# Substitutions in a minibinder against a DUF6074 family protein

The target is a DUF6074 family protein from Phyllobacteriaceae.

Target sequence: MQSTVTAFPLSRQQKLVRGIADVLRCKRGDDATLFWRDAAKALMQNLIARGVDARSAQDEVRGLFYAVMGEMEADVQAQKGRAPF

Starting binder: MKKKSKKELLKAAAELMKEMAETDKKIEKRIEKQESGKGDEEELIELLEKMLEIQAKIMSVFIKVLK

This is the structural model for those sequences.
């Protein structure tokens, strides 16, 4: 049947990670909180609807969480490295 | 509390990350206790939502620290 969701290609996760990071950079604290919660909940619900068990769905969302944080940190470090001395 | 220093924000993030780890352990225990047929699904959903809320708070603090 259908199990395509459990194996994410890196390129697809990379676009998702970048897109979320870009949105979070533009949002204020409360708006950022709501955005992540809504997006992650939708992703988790989609995984569960496709037959992924709750443990695996949580692991995927947690991995996405760390990836987004890493992307945002890399963006800031690039900006700081390009700042004038 | 109007503005927090970066040092205070880092302390808040550390506390939230500790809370995230504790919530993650509770989720794992619930999932492991959840044998077939025993539906604690409402409690599991609440824990998952709490986890997402903690993650969102960490991201918000993280963004402020990075600025």
């Amino acid at each position: 049947m259908q199990s395509t969701v459990t194996a994410f290609p890196l390129s697809r996760q990379q676009k998702l990670v970048r897109g979320i990071a870009d949105v979070l950079r533009c949002k204020r604290g409360d708006d950022a909180t709501l955005f992540w919660r809504d997006a992650a909940k939708a992703l988790m619900q989609n995984l569960i609807a496709r037959g992924v068990d709750a443990r695996s769905a949580q692991d995927e969302v947690r991995g996405l969480f760390y990836a987004v944080m890493g992307e945002m940190e890399a963006d800031v470090q690039a900006q700081k490295g390009r700042a004038p001395f | 509390m109007k503005k927090k220093s970066k040092k205070e924000l880092l302390k808040a993030a550390a506390e939230l990350m500790k809370e995230m780890a504790e919530t993650d352990k509770k989720i794992e225990k619930r999932i492991e206790k959840q044998e077939s047929g025993k539906g604690d699904e409402e409690e599991l959903i609440e824990l998952l939502e709490k986890m997402l809320e903690i993650q969102a708070k960490i991201m918000s603090v993280f963004i402020k620290v990075l600025k």

The structures and binding outcomes here are all computed predictions, with no measurements behind them.

1. With D24E and S60A included, the binder is predicted to track the starting design closely. Binder position 24, on the first helix, forms a salt bridge with target R62 whether the acid is short or long. Position 60, on the second helix, only grazes the target as either serine or alanine. The starting design remains the running best.

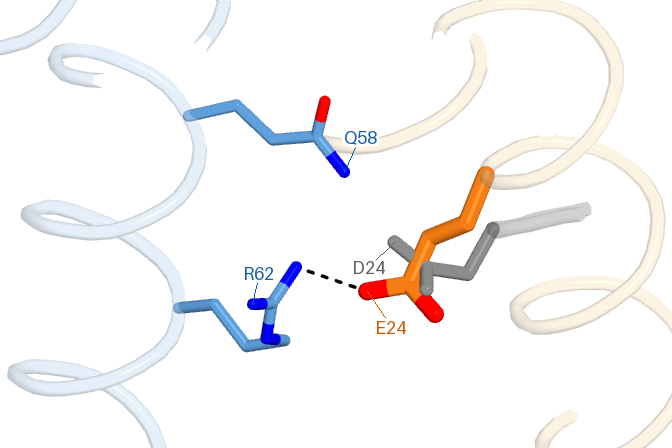
D24E beside target Q58 and R62, with the old side chain gray, the new one orange and target residues blue. Here and below, any dashes link polar atoms that lie close in one sampled model; the text counts only contacts that most of the models share.

2. For the L48N and E53Q mutant, predicted affinity is about level, so neither is kept. On the second helix, N48 lies against target M44 and Q58 as the leucine did, while Q53 gives up a salt bridge to target R37. Binder I63 and L66 also lose some packing. The bridge appears dispensable in this setting.

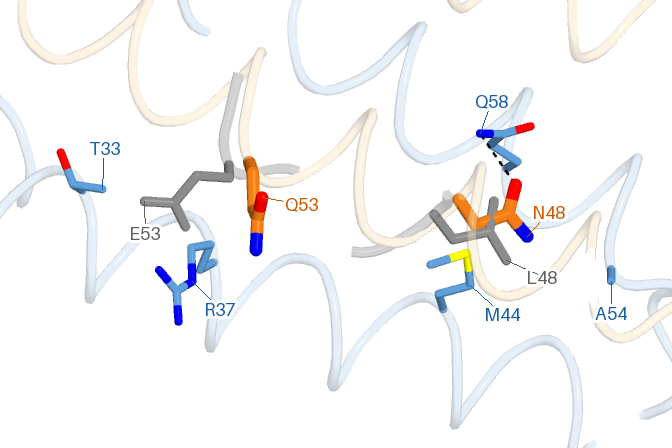
L48N and E53Q with target R37, M44 and Q58.

3. If the binder takes E28L, it is expected to bind about as strongly. This first-helix position trades a salt bridge with target R55 for packing against the same arginine, whose long side chain can offer either kind of contact. The running best is unchanged.

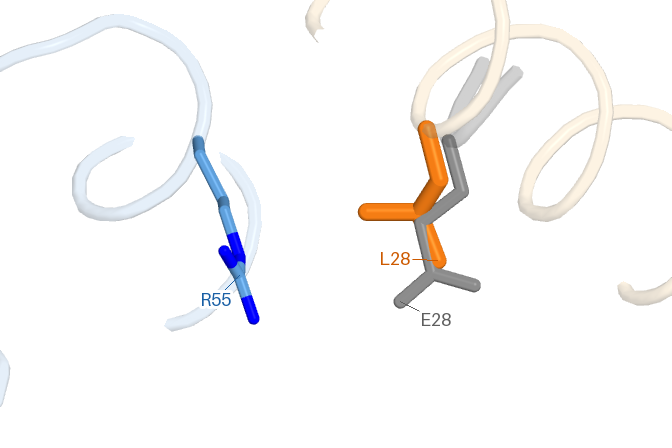
E28L next to target R55.

4. As long as A56G is included, the binder is predicted to outbind the running best by a wide margin. A56, on the second helix, rests against target T33 and W36, whereas G56 makes a backbone hydrogen bond to T33. Binder L52 gains packing against target R37, and binder S60 hydrogen bonds to the backbone of target G29. Glycine usually destabilizes a helix, but here losing the methyl group probably lets the proteins sit closer. A56G is carried forward.

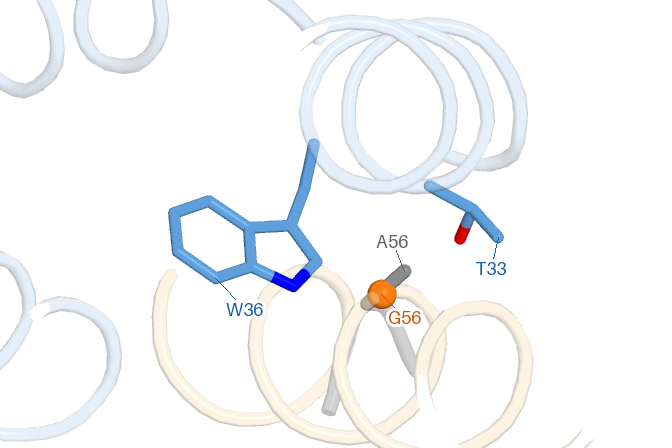
A56G with target T33 and W36.

5. For F62L, predicted affinity is down, and the phenylalanine stays. Both side chains, late in the second helix, touch target M69 and M72, although the mutant loses the distant salt bridge from binder E53 to target R37. The unchanged local partners explain little; a broad aromatic ring may simply fit the methionines better.

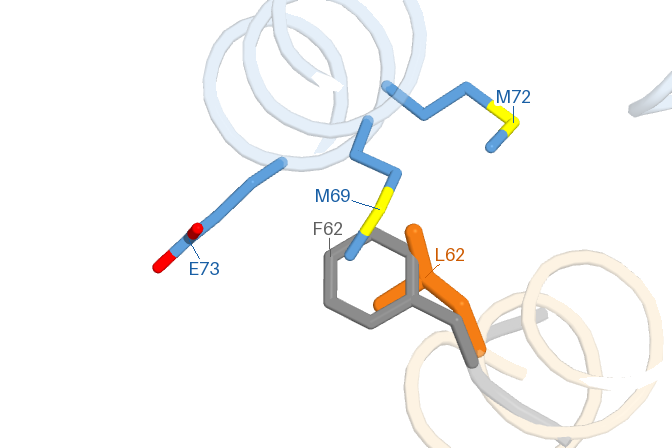
F62L among target M69, M72 and E73.

6. If the binder receives L44H and L66V, it is expected to bind less strongly. H44 loses the leucine's faint contact with target A54. Near the binder's end, V66 still meets target V76, but no longer packs against target M72 and E73 or makes a backbone hydrogen bond to target K80. Salt bridges to target R55 and R37 also disappear. The cost cannot be assigned to one substitution, and both are dropped.

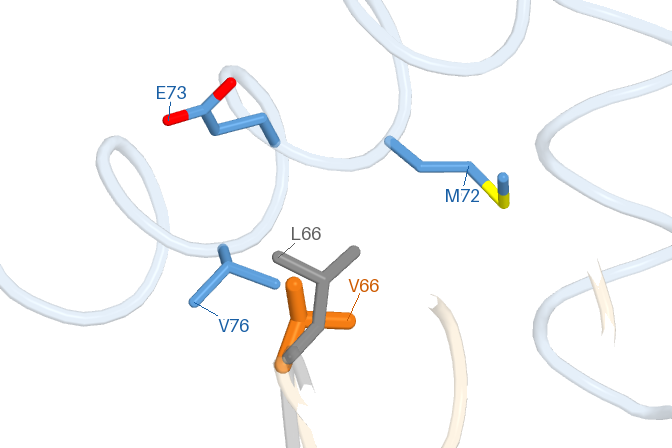
L66V with target M72, E73 and V76.

7. With I31F and K64E in place, the binder is predicted to outbind the running best. On the first helix, I31 touches only target R55, while the larger F31 covers A54 as well. K64 has no stable target contact, and E64 just brushes target R28. Binder S60 also settles against target G29. The ring's wider reach is a plausible cause, though it is not tested alone. Both substitutions are kept.

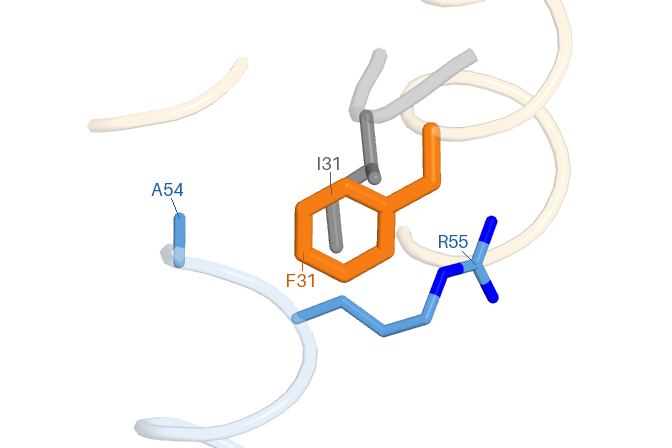
I31F beside target A54 and R55.

8. The F31V and F62Y mutant registers a fall in predicted affinity and is set aside. V31 loses the ring's hold on target A54 and R55, presumably because valine is too short. Y62 stays against target M69 and uses its hydroxyl to hydrogen bond to target E73, but leaves M72. Either loss of packing could outweigh the new bond.

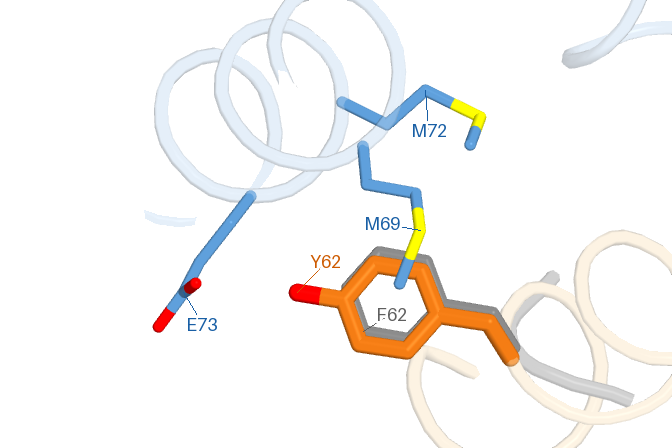
F62Y with target M69, M72 and E73.

9. If G56Q and I58T are introduced, the binder is expected to bind far less strongly, so neither is kept. In the running best, G56 hydrogen bonds to target T33, and I58 lies against target F65 and M69. The mutant cannot be placed reliably on the target, so its contacts are unknown. Crowding at position 56 is a reasonable guess, since even alanine does much worse there than glycine, but the more polar T58 may contribute.

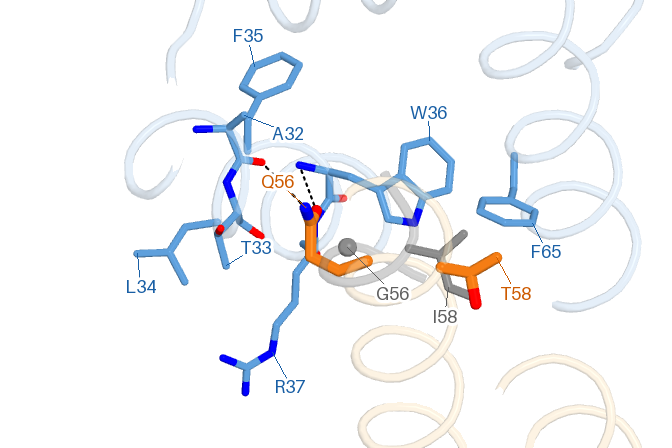
G56Q and I58T with target T33, W36, R37 and F65.

10. Carrying K57R and L66E, the binder is predicted to stay close to the running best. Position 57 only skims target T33 with either basic residue. E66 keeps target V76 and exchanges packing against target M72 and E73 for a salt bridge to target K80, perhaps an even trade. Neither substitution is adopted.

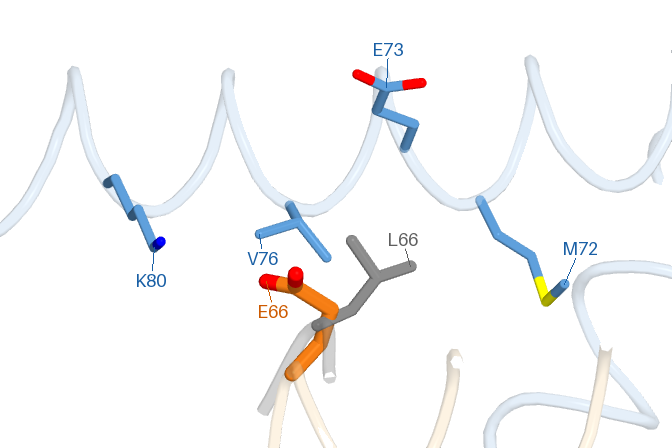
L66E with target M72, E73, V76 and K80.

11. For L52W with K67Q, predicted affinity is up. L52, in the second helix, contacts target A40, K41 and M44; W52 keeps these, reaches target R37 and hydrogen bonds to target Q58. At the binder's tip, Q67 removes a positive charge close to target R28. Binder M20 also gains packing against target F65. Broader coverage and reduced repulsion could each help, and the pair joins the running best.

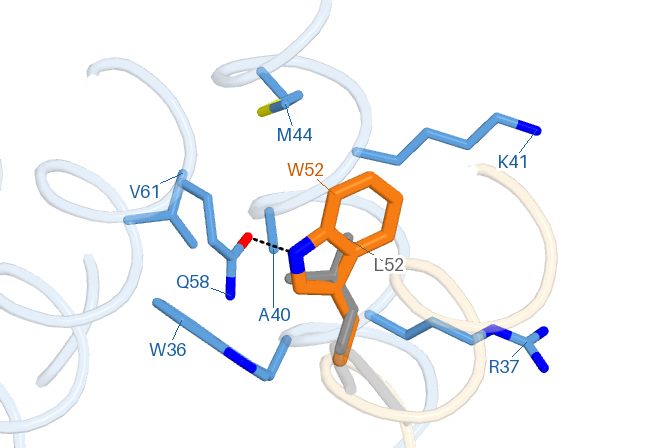
L52W among target R37, A40, K41, M44 and Q58.

12. If the binder takes Q55K and I58A, it is expected to bind more weakly. Binder Q55 packs against target W36 and hydrogen bonds to it; K55 loses both interactions and brings a positive charge near target R62. A58 scarcely reaches target F65, where the isoleucine covered F65 and M69. Both second-helix changes look unfavorable, though their effects cannot be separated, and both are discarded.

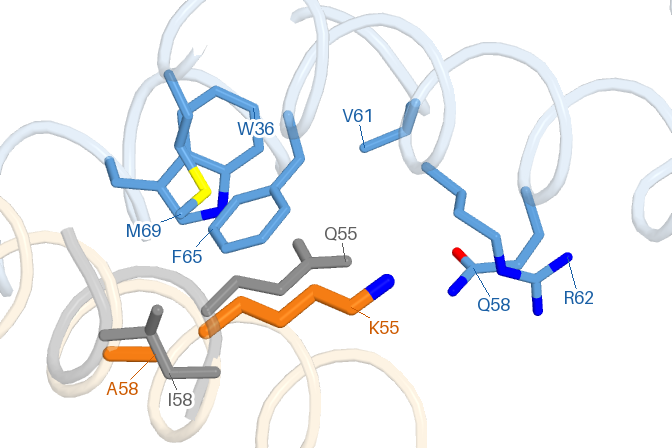
Q55K and I58A with target W36, R62, F65 and M69.

13. With M59V included, the binder is predicted to roughly match the running best. M59 extends from the second helix into a hydrophobic patch of target L24, W36, F65, V68 and M69, while V59 reaches only L24 and F65. The contacts do not explain why this costs so little. Methionine stays.

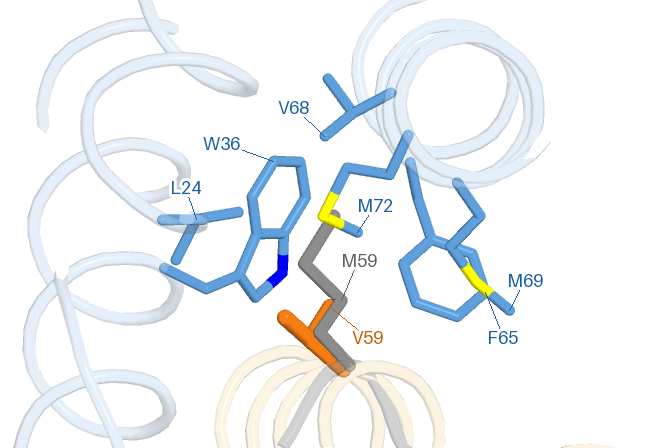
M59V facing target L24, W36, F65, V68 and M69.

14. For W52F with M59L, predicted affinity is essentially flat, and the running best stands. F52 keeps the tryptophan's packing partners and adds target V61, but lacks the hydrogen bond to target Q58. L59 retains most of the methionine's contacts. This suggests that aromatic bulk at position 52 matters more than that bond.

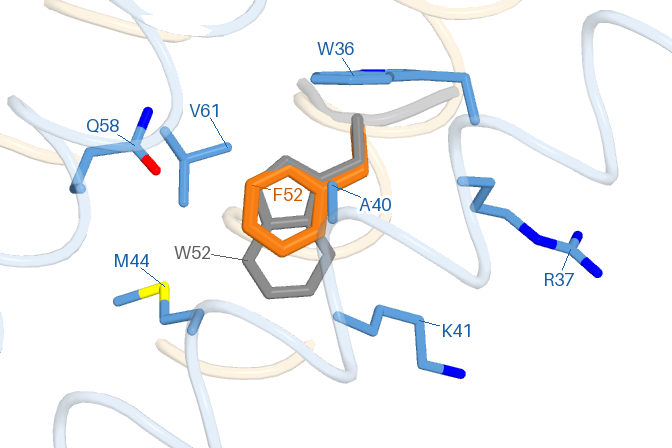
W52F with target R37, A40, K41, M44, Q58 and V61.

15. If F31E, E32Y and W52D are made together, the binder is expected to bind less strongly. E31 still touches target R55 and hydrogen bonds to its backbone, but loses target A54 and Q58 and sits near the like-charged target D53. Y32 loses the glutamate's slight contact with R55. D52 keeps only target R37 and A40. Replacing interface rings with acids probably sacrifices packing and adds a cost for stripping water from the charges. None is retained.

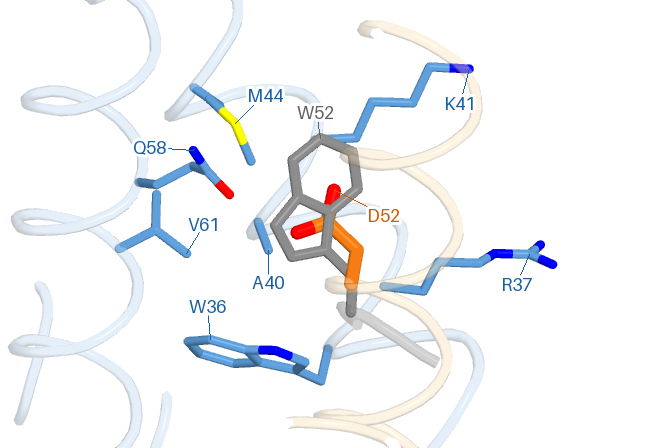
W52D with target R37, A40, K41 and M44.

16. With D24Q, L48I and L66A included, the binder is predicted to outbind the running best. Q24 replaces the salt bridge to target R62 with packing and hydrogen bonds to target Q58. I48 touches target M44 as well as Q58, where the leucine met only Q58. A66 gives up the leucine's packing against target M72, E73 and V76, only grazing the last, while binder F62 now reaches V76. Binder I58, S60 and I63 also lose some contact. The gains apparently outweigh the losses, though no single substitution can be credited, and all three are kept.

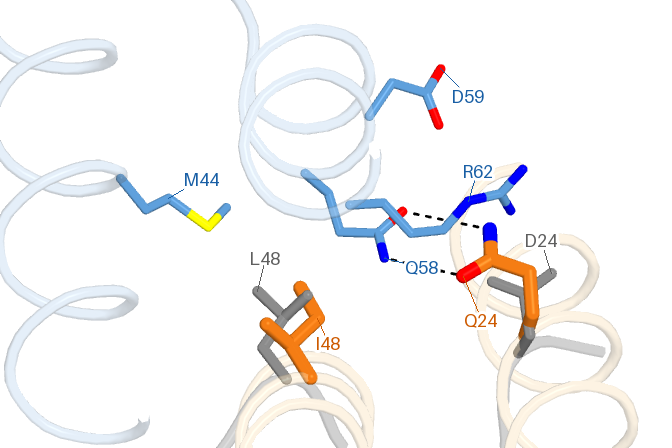
D24Q and L48I with target M44, Q58, D59 and R62.

The best design overall carries D24Q, I31F, L48I, L52W, A56G, K64E, L66A and K67Q. It is predicted to bind far better than the starting design, with a confidently modelled interface.

Final binder: MKKKSKKELLKAAAELMKEMAETQKKIEKRFEKQESGKGDEEELIELIEKMWEIQGKIMSVFIEVAQ

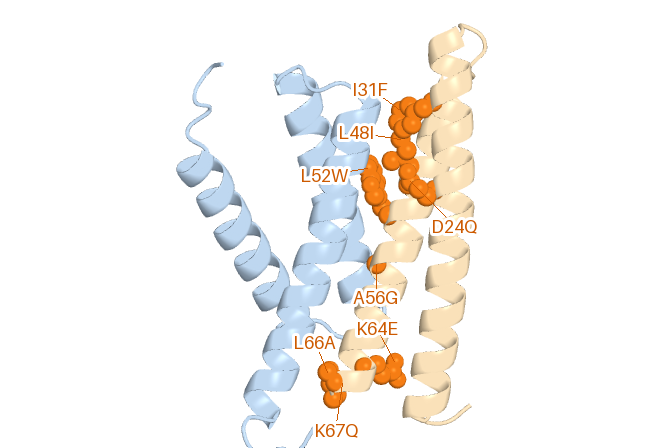
The final complex, with the target pale blue, the binder pale orange and side chains that differ from the start as orange spheres.

The predictions favor a binder whose second helix lies close against target T33 and W36, with glycine at position 56, the only gain traced to a single substitution. They also favor aromatic side chains: tryptophan or phenylalanine at binder position 52 against target R37, A40, K41 and M44, phenylalanine at 62 against target M69 and M72, and phenylalanine at 31 over target A54 and R55. Binder Q55 and I58, which meet target W36 and F65, seem worth preserving. The evidence for positions 31, 52, 55 and 58 comes from combined substitutions.

Binder position 59 accepts methionine, leucine or valine, position 66 need not be large, and the salt bridges from positions 24, 28 and 53 each appear replaceable. The predictions disfavor designs that put a side chain at 56, leucine at 62, valine at 31, acids at 31 and 52, or lysine at 55 together with a shortened side chain at 58.